Binder notebook: Peptidase C39-like domain-containing protein

The target is the Peptidase C39-like domain-containing protein from Deltaproteobacteria bacterium, possibly one domain of it.

Target: MRSPMKQGDLDGLCGLYALVNAASYLSIKAGRPLRGKERLELFQRMALRLYNCLEQRRSRRRDPDSATPSIAFLWEGTSVRDLPPMLDELRGFLLEKAEIRIERSQPLLGNNRPQSLEQFWRRLRESLDHGRGKSVAIVGYTWHSDGGEEGHWTCVKAMTERRMIRLDSVKGKFLLRSRVTVRGPTRRHPYKLAPHDVYLLGLEG

Starting binder, 71 residues: MRKLTKAENLFIIVALVLAGDYEMARLQIEAQAKNFGSVQEVIEAVAEEIRRYANDSDALEWLRDLAEEFS

The predicted pose of the binder on its target:
């Protein structure tokens, strides 16, 4: 009955759906759109992978034989630790079902990590522009609410100077540069971005 | 991939309804009818989970409309 806690809102779903939206977009750009049943199968595979990751963590603390699946894992959210296994499922699915090869990277990590929002925005936009419509970014951001820190994962297909243009079934079409920060969030800039919360997915060749 | 359990399929349907993907939610609800006994029983199980954890009025309204379609 209380508001969901950290990434326990609908944000557990947001990670799963961000990846389905990315796969759907890339499949269209590859000339092999996913069918409805294929999109559902992808969602199922990634949801099961997330469930298994959470159950492994529970098993280290409790009797695994007593665990019954519940929707509570959807409220616990998708952390940055859960994305690599889910991305592995995504990559395998696209290759197996549609012969679509994708690459992934974390373009804002490494020696020249952005030190300002201007650098963050410019470099991410350049990464997406280099893909020429055949890349998307999976972007995580957080904010503070009465229940603590909350987060969201979204799929970004393009950026302008002022906006991320996203594929997101829960949030609006845009994430505004004027509303984000790479430092401590404020009332004016409530959404925090971090370089480690950004993945780039692109079609190979 | 191994066969998903009845409970795992329920989680997936709840997730799809809460995300607003009603096309895929409907497909999965219909696919699960035999496992739950009927489409109505799948819908009621999904609605119970949503009332318990989210109480999302739009989701519950959609489920009610779907149940009427199959009545």
């Amino acid at each position: 009955m209380r508001s969901p806690m950290k990434q326990g809102d609908l944000d557990g779903l947001c990670g799963l759906y961000a990846l389905v939206n990315a796969a759907s977009y890339l499949s269209i750009k590859a000339g092999r759109p996913l069918r409805g049943k294929e999109r559902l199968e992808l969602f199922q595979r990634m949801a099961l992978r997330l469930y298994n990751c959470l159950e492994q963590r529970r098993s280290r603390r409790r009797d695994p034989d007593s665990a019954t699946p519940s929707i509570a894992f959807l409220w616990e959210g998708t952390s940055v630790r859960d994305l690599p296994p889910m991305l592995d499922e995504l990559r395998g699915f696209l290759l197996e079902k549609a012969e679509i090869r994708i690459e992934r990277s974390q373009p804002l990590l490494g020696n020249n990590r952005p030190q300002s929002l201007e650098q963050f925005w410019r470099r991410l936009r350049e990464s997406l522009d280099h893909g020429r419509g055949k890349s998307v970014a999976i972007v995580g951001y957080t904010w503070h609410s009465d229940g603590g820190e909350e987060g969201h994962w979204t799929c970004v297909k393009a950026m302008t100077e002022r906006r991320m243009i996203r594929l997101d079934s829960v949030k609006g079409k845009f994430l505004l540069r004027s509303r984000v920060t790479v430092r401590g969030p404020t009332r004016r800039h409530p959404y925090k971005l971090a370089p480690h919360d950004v993945y780039l997915l692109g079609l190979e060749g | 991939m191994r066969k998903l359990t009845k409970a795992e399929n329920l989680f997936i349907i709840v997730a799809l309804v809460l995300a607003g993907d009603y096309e895929m939610a409907r497909l999965q609800i219909e696919a699960q009818a035999k496992n739950f006994g009927s489409v109505q029983e799948v819908i009621e199980a999904v609605a119970e989970e949503i009332r318990r954890y989210a109480n999302d009025s739009d989701a519950l309204e959609w489920l009610r409309d779907l149940a009427e379609e199959f009545s």

Every structure and every binding outcome below was computed, not measured.

1. The edit was A54V. Owing to A54V, the complex was predicted to stay as it was, no stronger and no weaker, so the starting design remained the current lead. Residue 54 of the binder lies in helix 3, and the edit made a small nonpolar side chain somewhat bulkier without changing its character. Neither version could be placed on the target with confidence, so there were no contacts to explain the result.

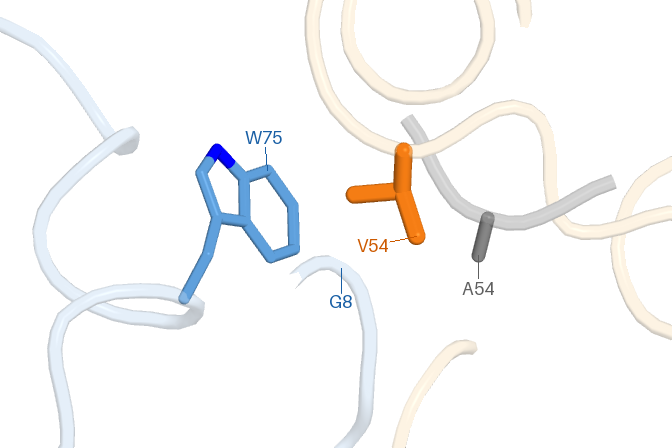
Close-up of A54V, with the old side chain in gray, the new one in orange and the target's Gly8 and Trp75 in blue. Only one of the repeated predictions is pictured each time, with dashes for its possible hydrogen bonds; a bond that most other predictions lack is treated as absent in the text.

2. The edits were M1L/N9H. Against the target, the M1L/N9H variant was predicted to perform on par with the current lead, and it was set aside. M1L swapped one nonpolar side chain for another in the loop at the start of the binder. N9H, in helix 1, replaced a polar amide with an aromatic ring that is also polar. Again neither version had a trustworthy position on the target, so what these residues did there could not be read.

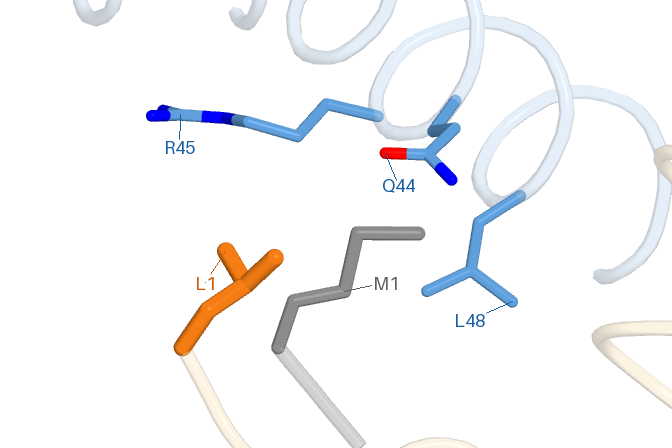
Close-up of M1L, with the target's Gln44, Arg45 and Leu48 drawn.

3. The edit was E8L. E8L: a worse binder, by prediction, and the current lead stood. Residue 8 is in helix 1 of the binder. The edit removed a negative charge and put a purely nonpolar side chain in its place. One possible reading is that this position prefers a polar group, but with no reliable placement before or after, the contacts could not support it.

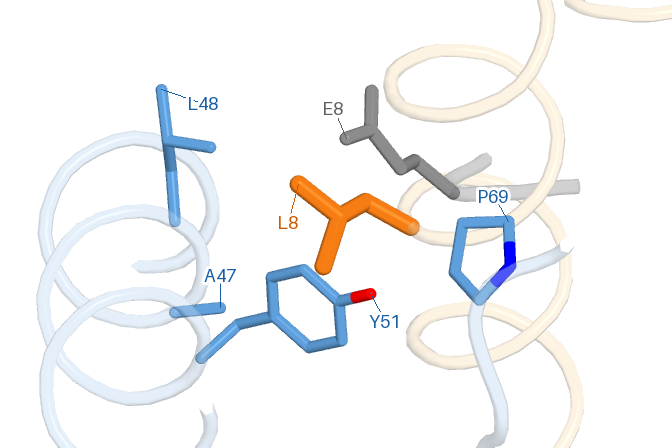
Close-up of E8L, with the target's Ala47, Leu48, Tyr51 and Pro69 drawn.

4. The edits were A15D/E23Q. Annotation // A15D/E23Q // probably a worse binder, as modelled; the current lead was kept. A15D put a negative charge where helix 1 had a small nonpolar residue, while E23Q took a negative charge away from helix 2. The two were tried together, so the loss could not be assigned to either, and no dependable contacts were available to help.

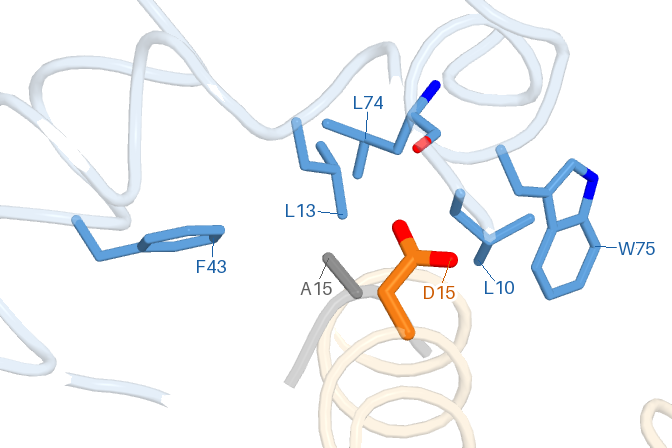
Close-up of A15D, with the target's Leu10, Leu13, Phe43, Leu74 and Trp75 drawn.

5. The edits were E8Y/F11L/A15G/E23R. Log: mut=E8Y/F11L/A15G/E23R vs ref=the current lead -> worse, as predicted, and none of the four was carried forward. Three fell in helix 1: a charged residue became a large aromatic one, an aromatic one became a smaller nonpolar one, and an alanine lost its side chain. The fourth reversed a charge in helix 2. The placement was still uncertain on both sides of the comparison, so the blame stayed shared.

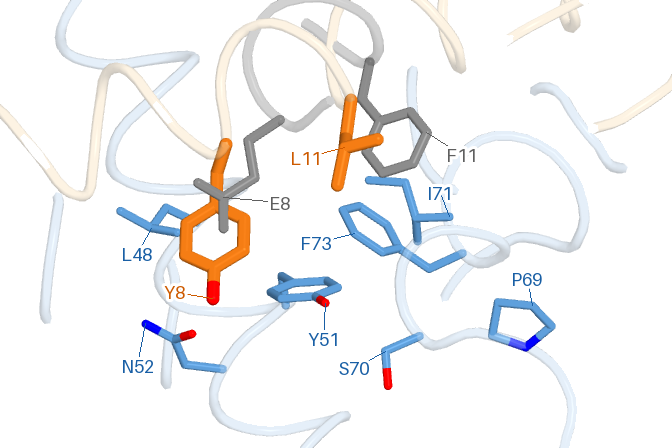
Close-up of F11L and E8Y, with the target's Leu48, Tyr51, Asn52, Pro69, Ser70, Ile71 and Phe73 drawn.

6. The edits were F11D/M24L. Owing to F11D/M24L, the complex was predicted to strengthen, and this variant became the current lead. It was also the first to settle into a confident position. Asp11, in helix 1, now lay against target Ile71, and Leu24, in helix 2, lay against target Arg39 and Leu40. A nonpolar leucine plausibly suits Leu40, but methionine is nonpolar too, and an acid beside an isoleucine is not an obvious gain. The contacts left the credit undivided.

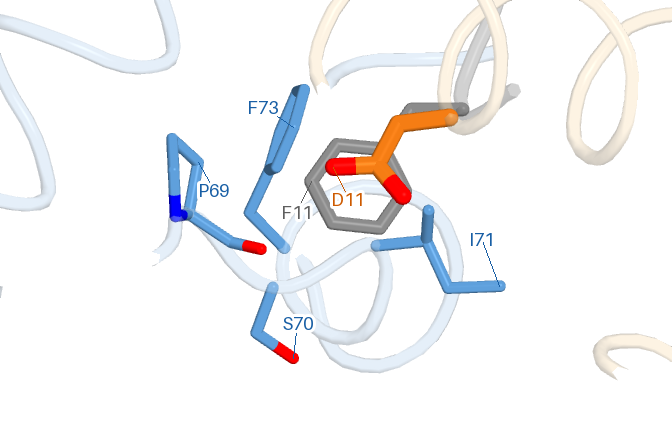
Close-up of F11D, with the target's Pro69, Ser70, Ile71 and Phe73 drawn.

7. The edits were M1L/L16E. Against the target, the M1L/L16E variant was predicted to perform far worse than the current lead, which was retained. In the lead, the binder's Met1 rested on target Arg45 and Leu48, and its Leu16, in helix 1, rested on target Phe43. With both edits in place the confident position was gone. A charged glutamate is probably a poor partner for the aromatic ring of Phe43, though the pair was not separated here.

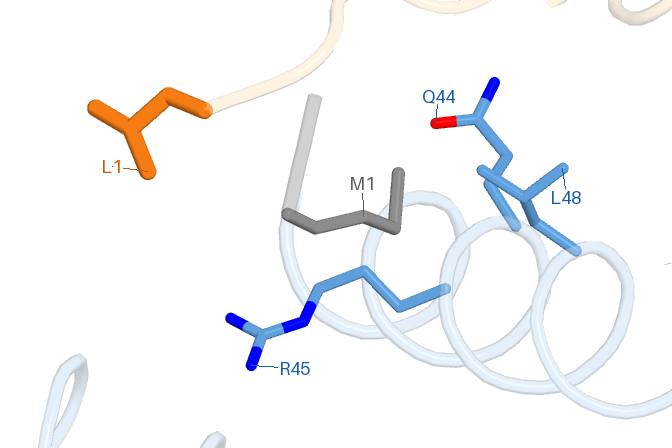
Close-up of M1L, the variant laid onto the earlier design's pose, with the target's Gln44, Arg45 and Leu48 drawn.

8. The edits were R2L/K3T/A31Q/S57K. R2L/K3T/A31Q/S57K: a better binder, by prediction, and the new current lead. Arg2 had touched target Leu48; Leu2 instead covered target Gln44 and Arg45. Gln31, in helix 2, made only light contact with target Leu40 and Gln44, and residues 3 and 57 had no steady contact before or after. The whole binder also shifted, with Ile12 gaining target Ala47 and Met1 losing Leu48. A nonpolar side chain may simply suit position 2 better than a charged one, but four edits shared this gain.

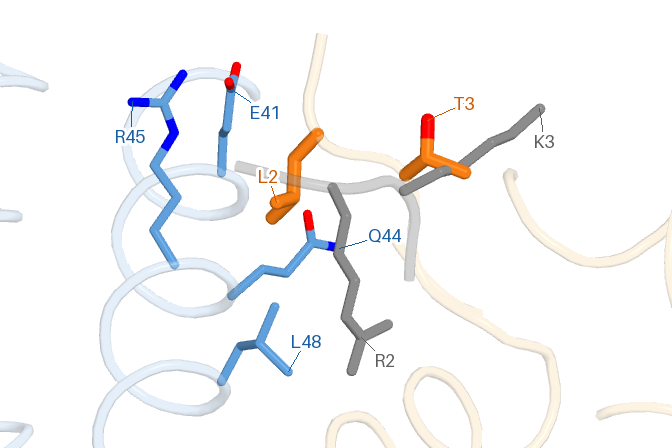
Close-up of R2L and K3T, the old binder laid onto the new pose, with the target's Glu41, Gln44, Arg45 and Leu48 drawn.

9. The edit was A7Q. Annotation // A7Q // probably a better binder, as modelled, and it became the current lead. Residue 7 is in helix 1, where a small nonpolar side chain gave way to a longer polar one. Neither alanine nor glutamine held a steady contact with the target. The binder moved, however: its Tyr53 came to rest on target Pro69, while its Ala15 let go of target Leu13. The tyrosine's new contact may have helped, but the contacts do not show how residue 7 brought it about.

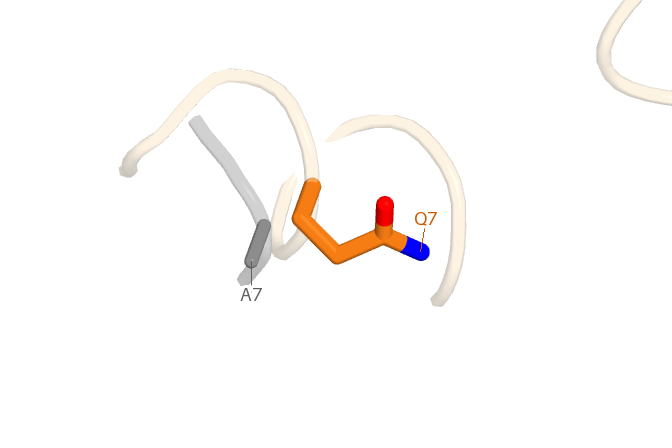
Close-up of A7Q, with no target residue near enough to be drawn.

10. The edits were M1Q/L2D. Log: mut=M1Q/L2D vs ref=the current lead -> worse, as predicted, so both were dropped. Gln1 settled on target Leu48, where Met1 had made only light contact with target Glu41 and Lys97. Asp2 kept just a faint touch on Leu48, whereas Leu2 had covered target Gln44 and Arg45. The binder shifted, bringing its Leu4, Glu8 and Ile12 onto target Tyr51, but Ile12 lost Gln44, Ala19 lost Tyr17 and Leu24 lost Arg39. The weakened contact at position 2 is a plausible part of the loss.

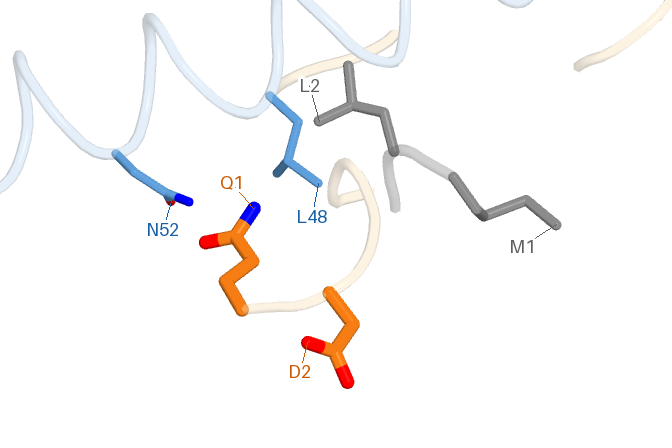
Close-up of L2D and M1Q, the old binder laid onto the new pose, with the target's Leu48 and Asn52 drawn.

11. The edits were L2H/N9T/A15G/Y53W. Owing to L2H/N9T/A15G/Y53W, the complex was predicted to weaken by a large margin, and the current lead stayed. Before the change, the binder's Leu2 covered target Gln44 and Arg45, Tyr53 rested on target Pro69, and Asn9 and Ala15 lightly touched Gln44 and Leu13 in turn. Afterward no confident position remained. Trading leucine for a more polar histidine could have cost contact at position 2, but any of the four may have contributed.

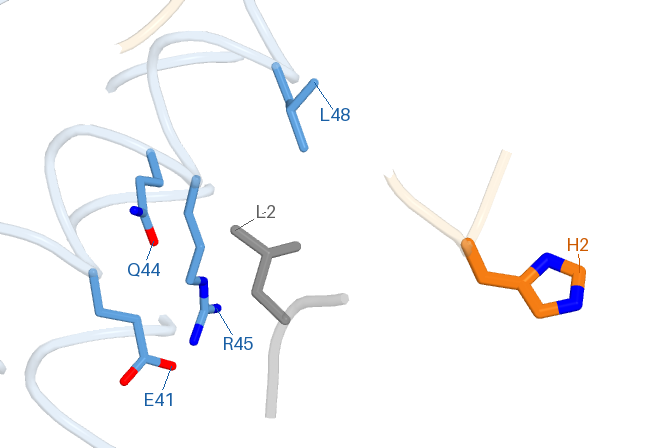
Close-up of L2H, the variant laid onto the earlier design's pose, with the target's Glu41, Gln44, Arg45 and Leu48 drawn.

12. The edits were E8Q/E61R. Against the target, the E8Q/E61R variant was predicted to perform on par with the current lead, and it was not adopted. Glu8 had rested on target Leu48; Gln8, uncharged but of similar size, touched both Leu48 and Tyr51 only lightly. Residue 61, in helix 4, had no steady contact in either form, even with its charge reversed. The binder's Tyr53 lost target Pro69, yet the overall prediction hardly moved.

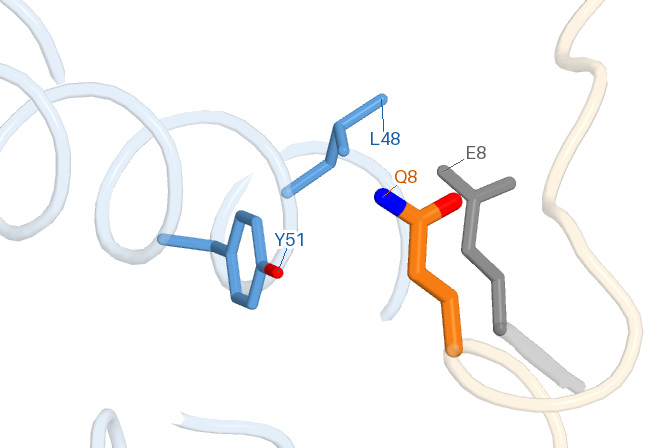
Close-up of E8Q, with the target's Leu48 and Tyr51 drawn.

13. The edits were I13A/D56S. I13A/D56S: a better binder, by prediction, and it took over as the current lead. I13A trimmed a nonpolar side chain in helix 1, and D56S replaced a charged loop residue with a small polar one. Neither position had a steady target contact before or after. The gains appeared elsewhere on the binder: Ala15 met target Leu13, Leu18 met target Met5, and Gln31 hydrogen-bonded to target Gln44. Those contacts fit a stronger complex, but they do not show which edit led to them.

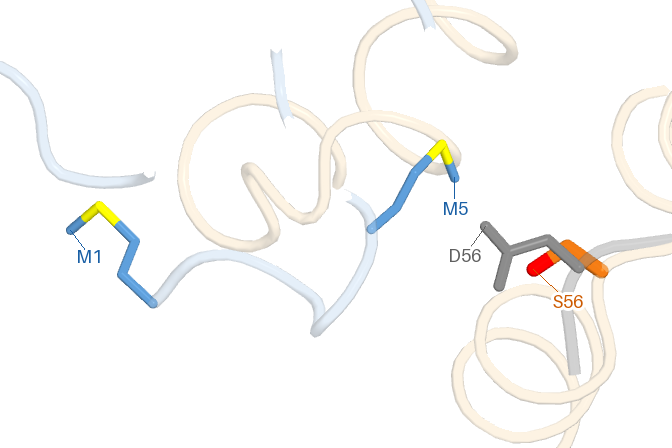
Close-up of D56S, with the target's Met1 and Met5 drawn.

14. The edits were E8Q/W62F. Annotation // E8Q/W62F // probably a better binder, as modelled, and it became the current lead. Glu8 had only brushed target Leu48 and Tyr51, while Gln8 rested firmly on Tyr51. Losing the charge while staying polar may suit that spot, although E8Q brought no gain beside E61R in step 12. Residue 62, in helix 4, touched nothing steadily as either tryptophan or phenylalanine. Elsewhere, Met1 gained target Leu48 and Leu27 gained Lys37, while Leu2 lost Arg45 and Leu18 lost Met5.

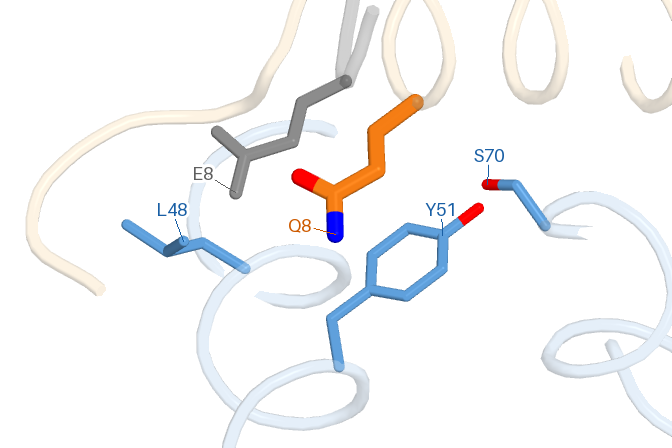
Close-up of E8Q, with the target's Leu48, Tyr51 and Ser70 drawn.

15. The edits were M1Q/A47S. Log: mut=M1Q/A47S vs ref=the current lead -> equivalent, as predicted, and the lead was unchanged. Both Met1 and Gln1 rested on target Leu48, and in the variant the backbone of Gln1 also hydrogen-bonded to target Asn52. The binder's own residue 47, in helix 3, had no steady contact as alanine or serine. Its Leu16 gained target Tyr17 while its Leu18 lost target Leu10, a trade that may have evened out.

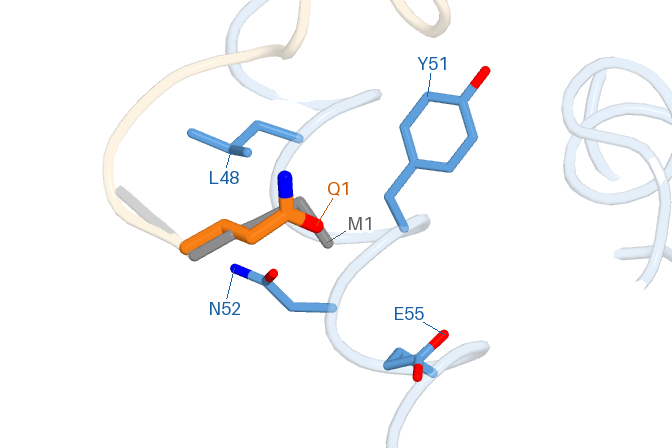
Close-up of M1Q, with the target's Leu48, Tyr51, Asn52 and Glu55 drawn.

16. The edits were M1Q/E61R. Owing to M1Q/E61R, the complex was predicted to hold about as well as before, and the current lead was kept. Gln1 again stayed on target Leu48 and added the backbone hydrogen bond to Asn52. Residue 61 remained clear of steady contact. The binder's Tyr53 lost target Ile71, which may have offset what the first residue gained.

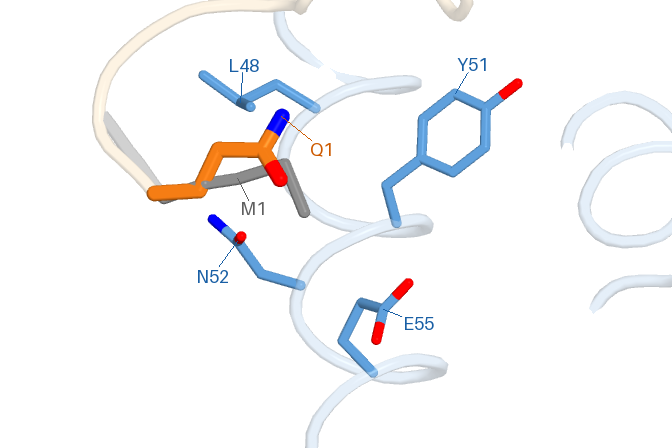
Close-up of M1Q, with the target's Leu48, Tyr51, Asn52 and Glu55 drawn.

17. The edits were M1Q/V17T. Against the target, the M1Q/V17T variant was predicted to perform on par with the current lead, which did not change. The first residue behaved as in the two previous steps, keeping target Leu48 and adding a backbone bond to Asn52. V17T made a helix 1 side chain more polar at a position with no steady target contact in either form, so little effect there is unsurprising.

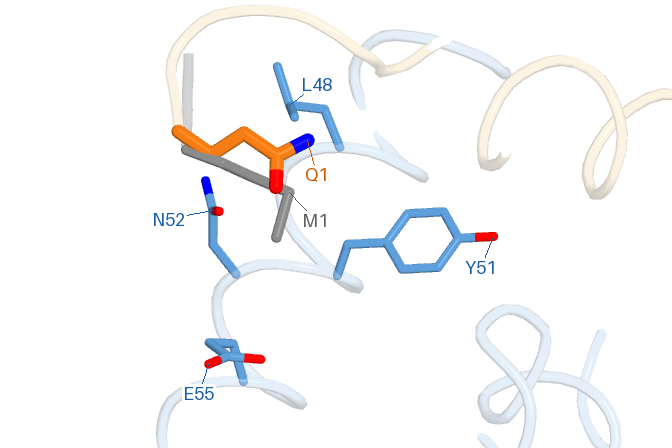
Close-up of M1Q, with the target's Leu48, Tyr51, Asn52 and Glu55 drawn.

18. The edit was F70H. F70H: no change in binding, by prediction, and it was not carried forward. Residue 70 lies in helix 4, near the end of the binder. A nonpolar aromatic ring became a more polar one, but neither side chain had a steady contact with the target, which fits the flat result.

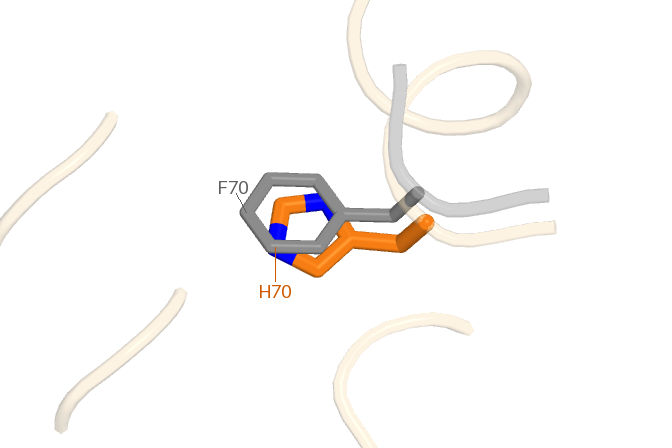
Close-up of F70H, with no target residue near enough to be drawn.

The overall best was the variant from step 14, predicted to bind far better than the starting design. It carries R2L, K3T, A7Q, E8Q, F11D, I13A, M24L, A31Q, D56S, S57K and W62F.

Final binder: MLTLTKQQNLDIAVALVLAGDYELARLQIEQQAKNFGSVQEVIEAVAEEIRRYANSKDALEFLRDLAEEFS

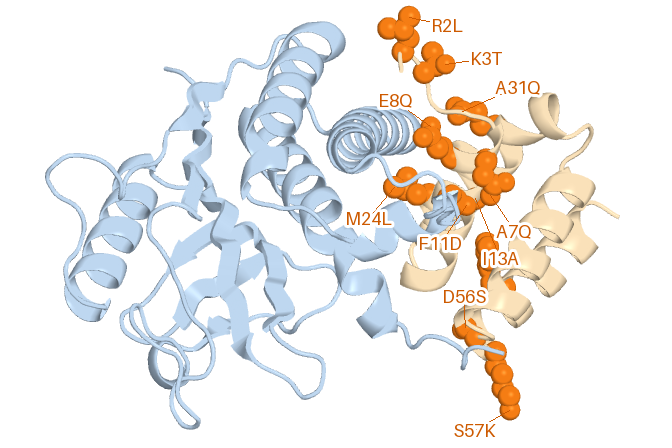
The whole final complex, with the target in pale blue, the binder in pale orange and the side chains that differ from the start as orange spheres.

What this target wants from a binder

The predictions favor a mostly nonpolar face with a few well-placed polar groups. In the final model, the binder's Leu4, Ile12 and Leu16 cover a target patch that includes Phe43, Ala47, Leu48 and Tyr51. Leu24 and Leu27 extend the contact along Gly36 to Leu40. Position 16 should stay nonpolar: the one variant with glutamate there fell far behind, though M1L came with it.

Polar side chains earn a place at particular points. Asp11 hydrogen-bonds to target Ser70 and to the backbone of Ile71, Asp21 bonds to Tyr17, and Gln28 and Gln31 bond to Gln44. At position 8, glutamine on Tyr51 looks suitable, since leucine alone was predicted to be worse and tyrosine lost within a group of edits. Gln7 ends up against Ser70.

Position 15, facing target Leu13, seems to favor a small alanine; aspartate and glycine appeared only in variants that lost, always with other edits. Tyr53 touches Ile71 and bonds backbone to backbone with Met5, and its one replacement, tryptophan, came in a group that lost heavily. At position 2, leucine arrived with a gain, while aspartate and histidine came with losses. Yet Leu2 has no listed contact in the final model, so its role is uncertain. Position 1 is forgiving, with methionine and glutamine predicted to be nearly equal in the later steps.

The predictions advise against putting charge into the nonpolar patch, and against counting on positions such as 61 or 70, which stay clear of the target, for easy gains.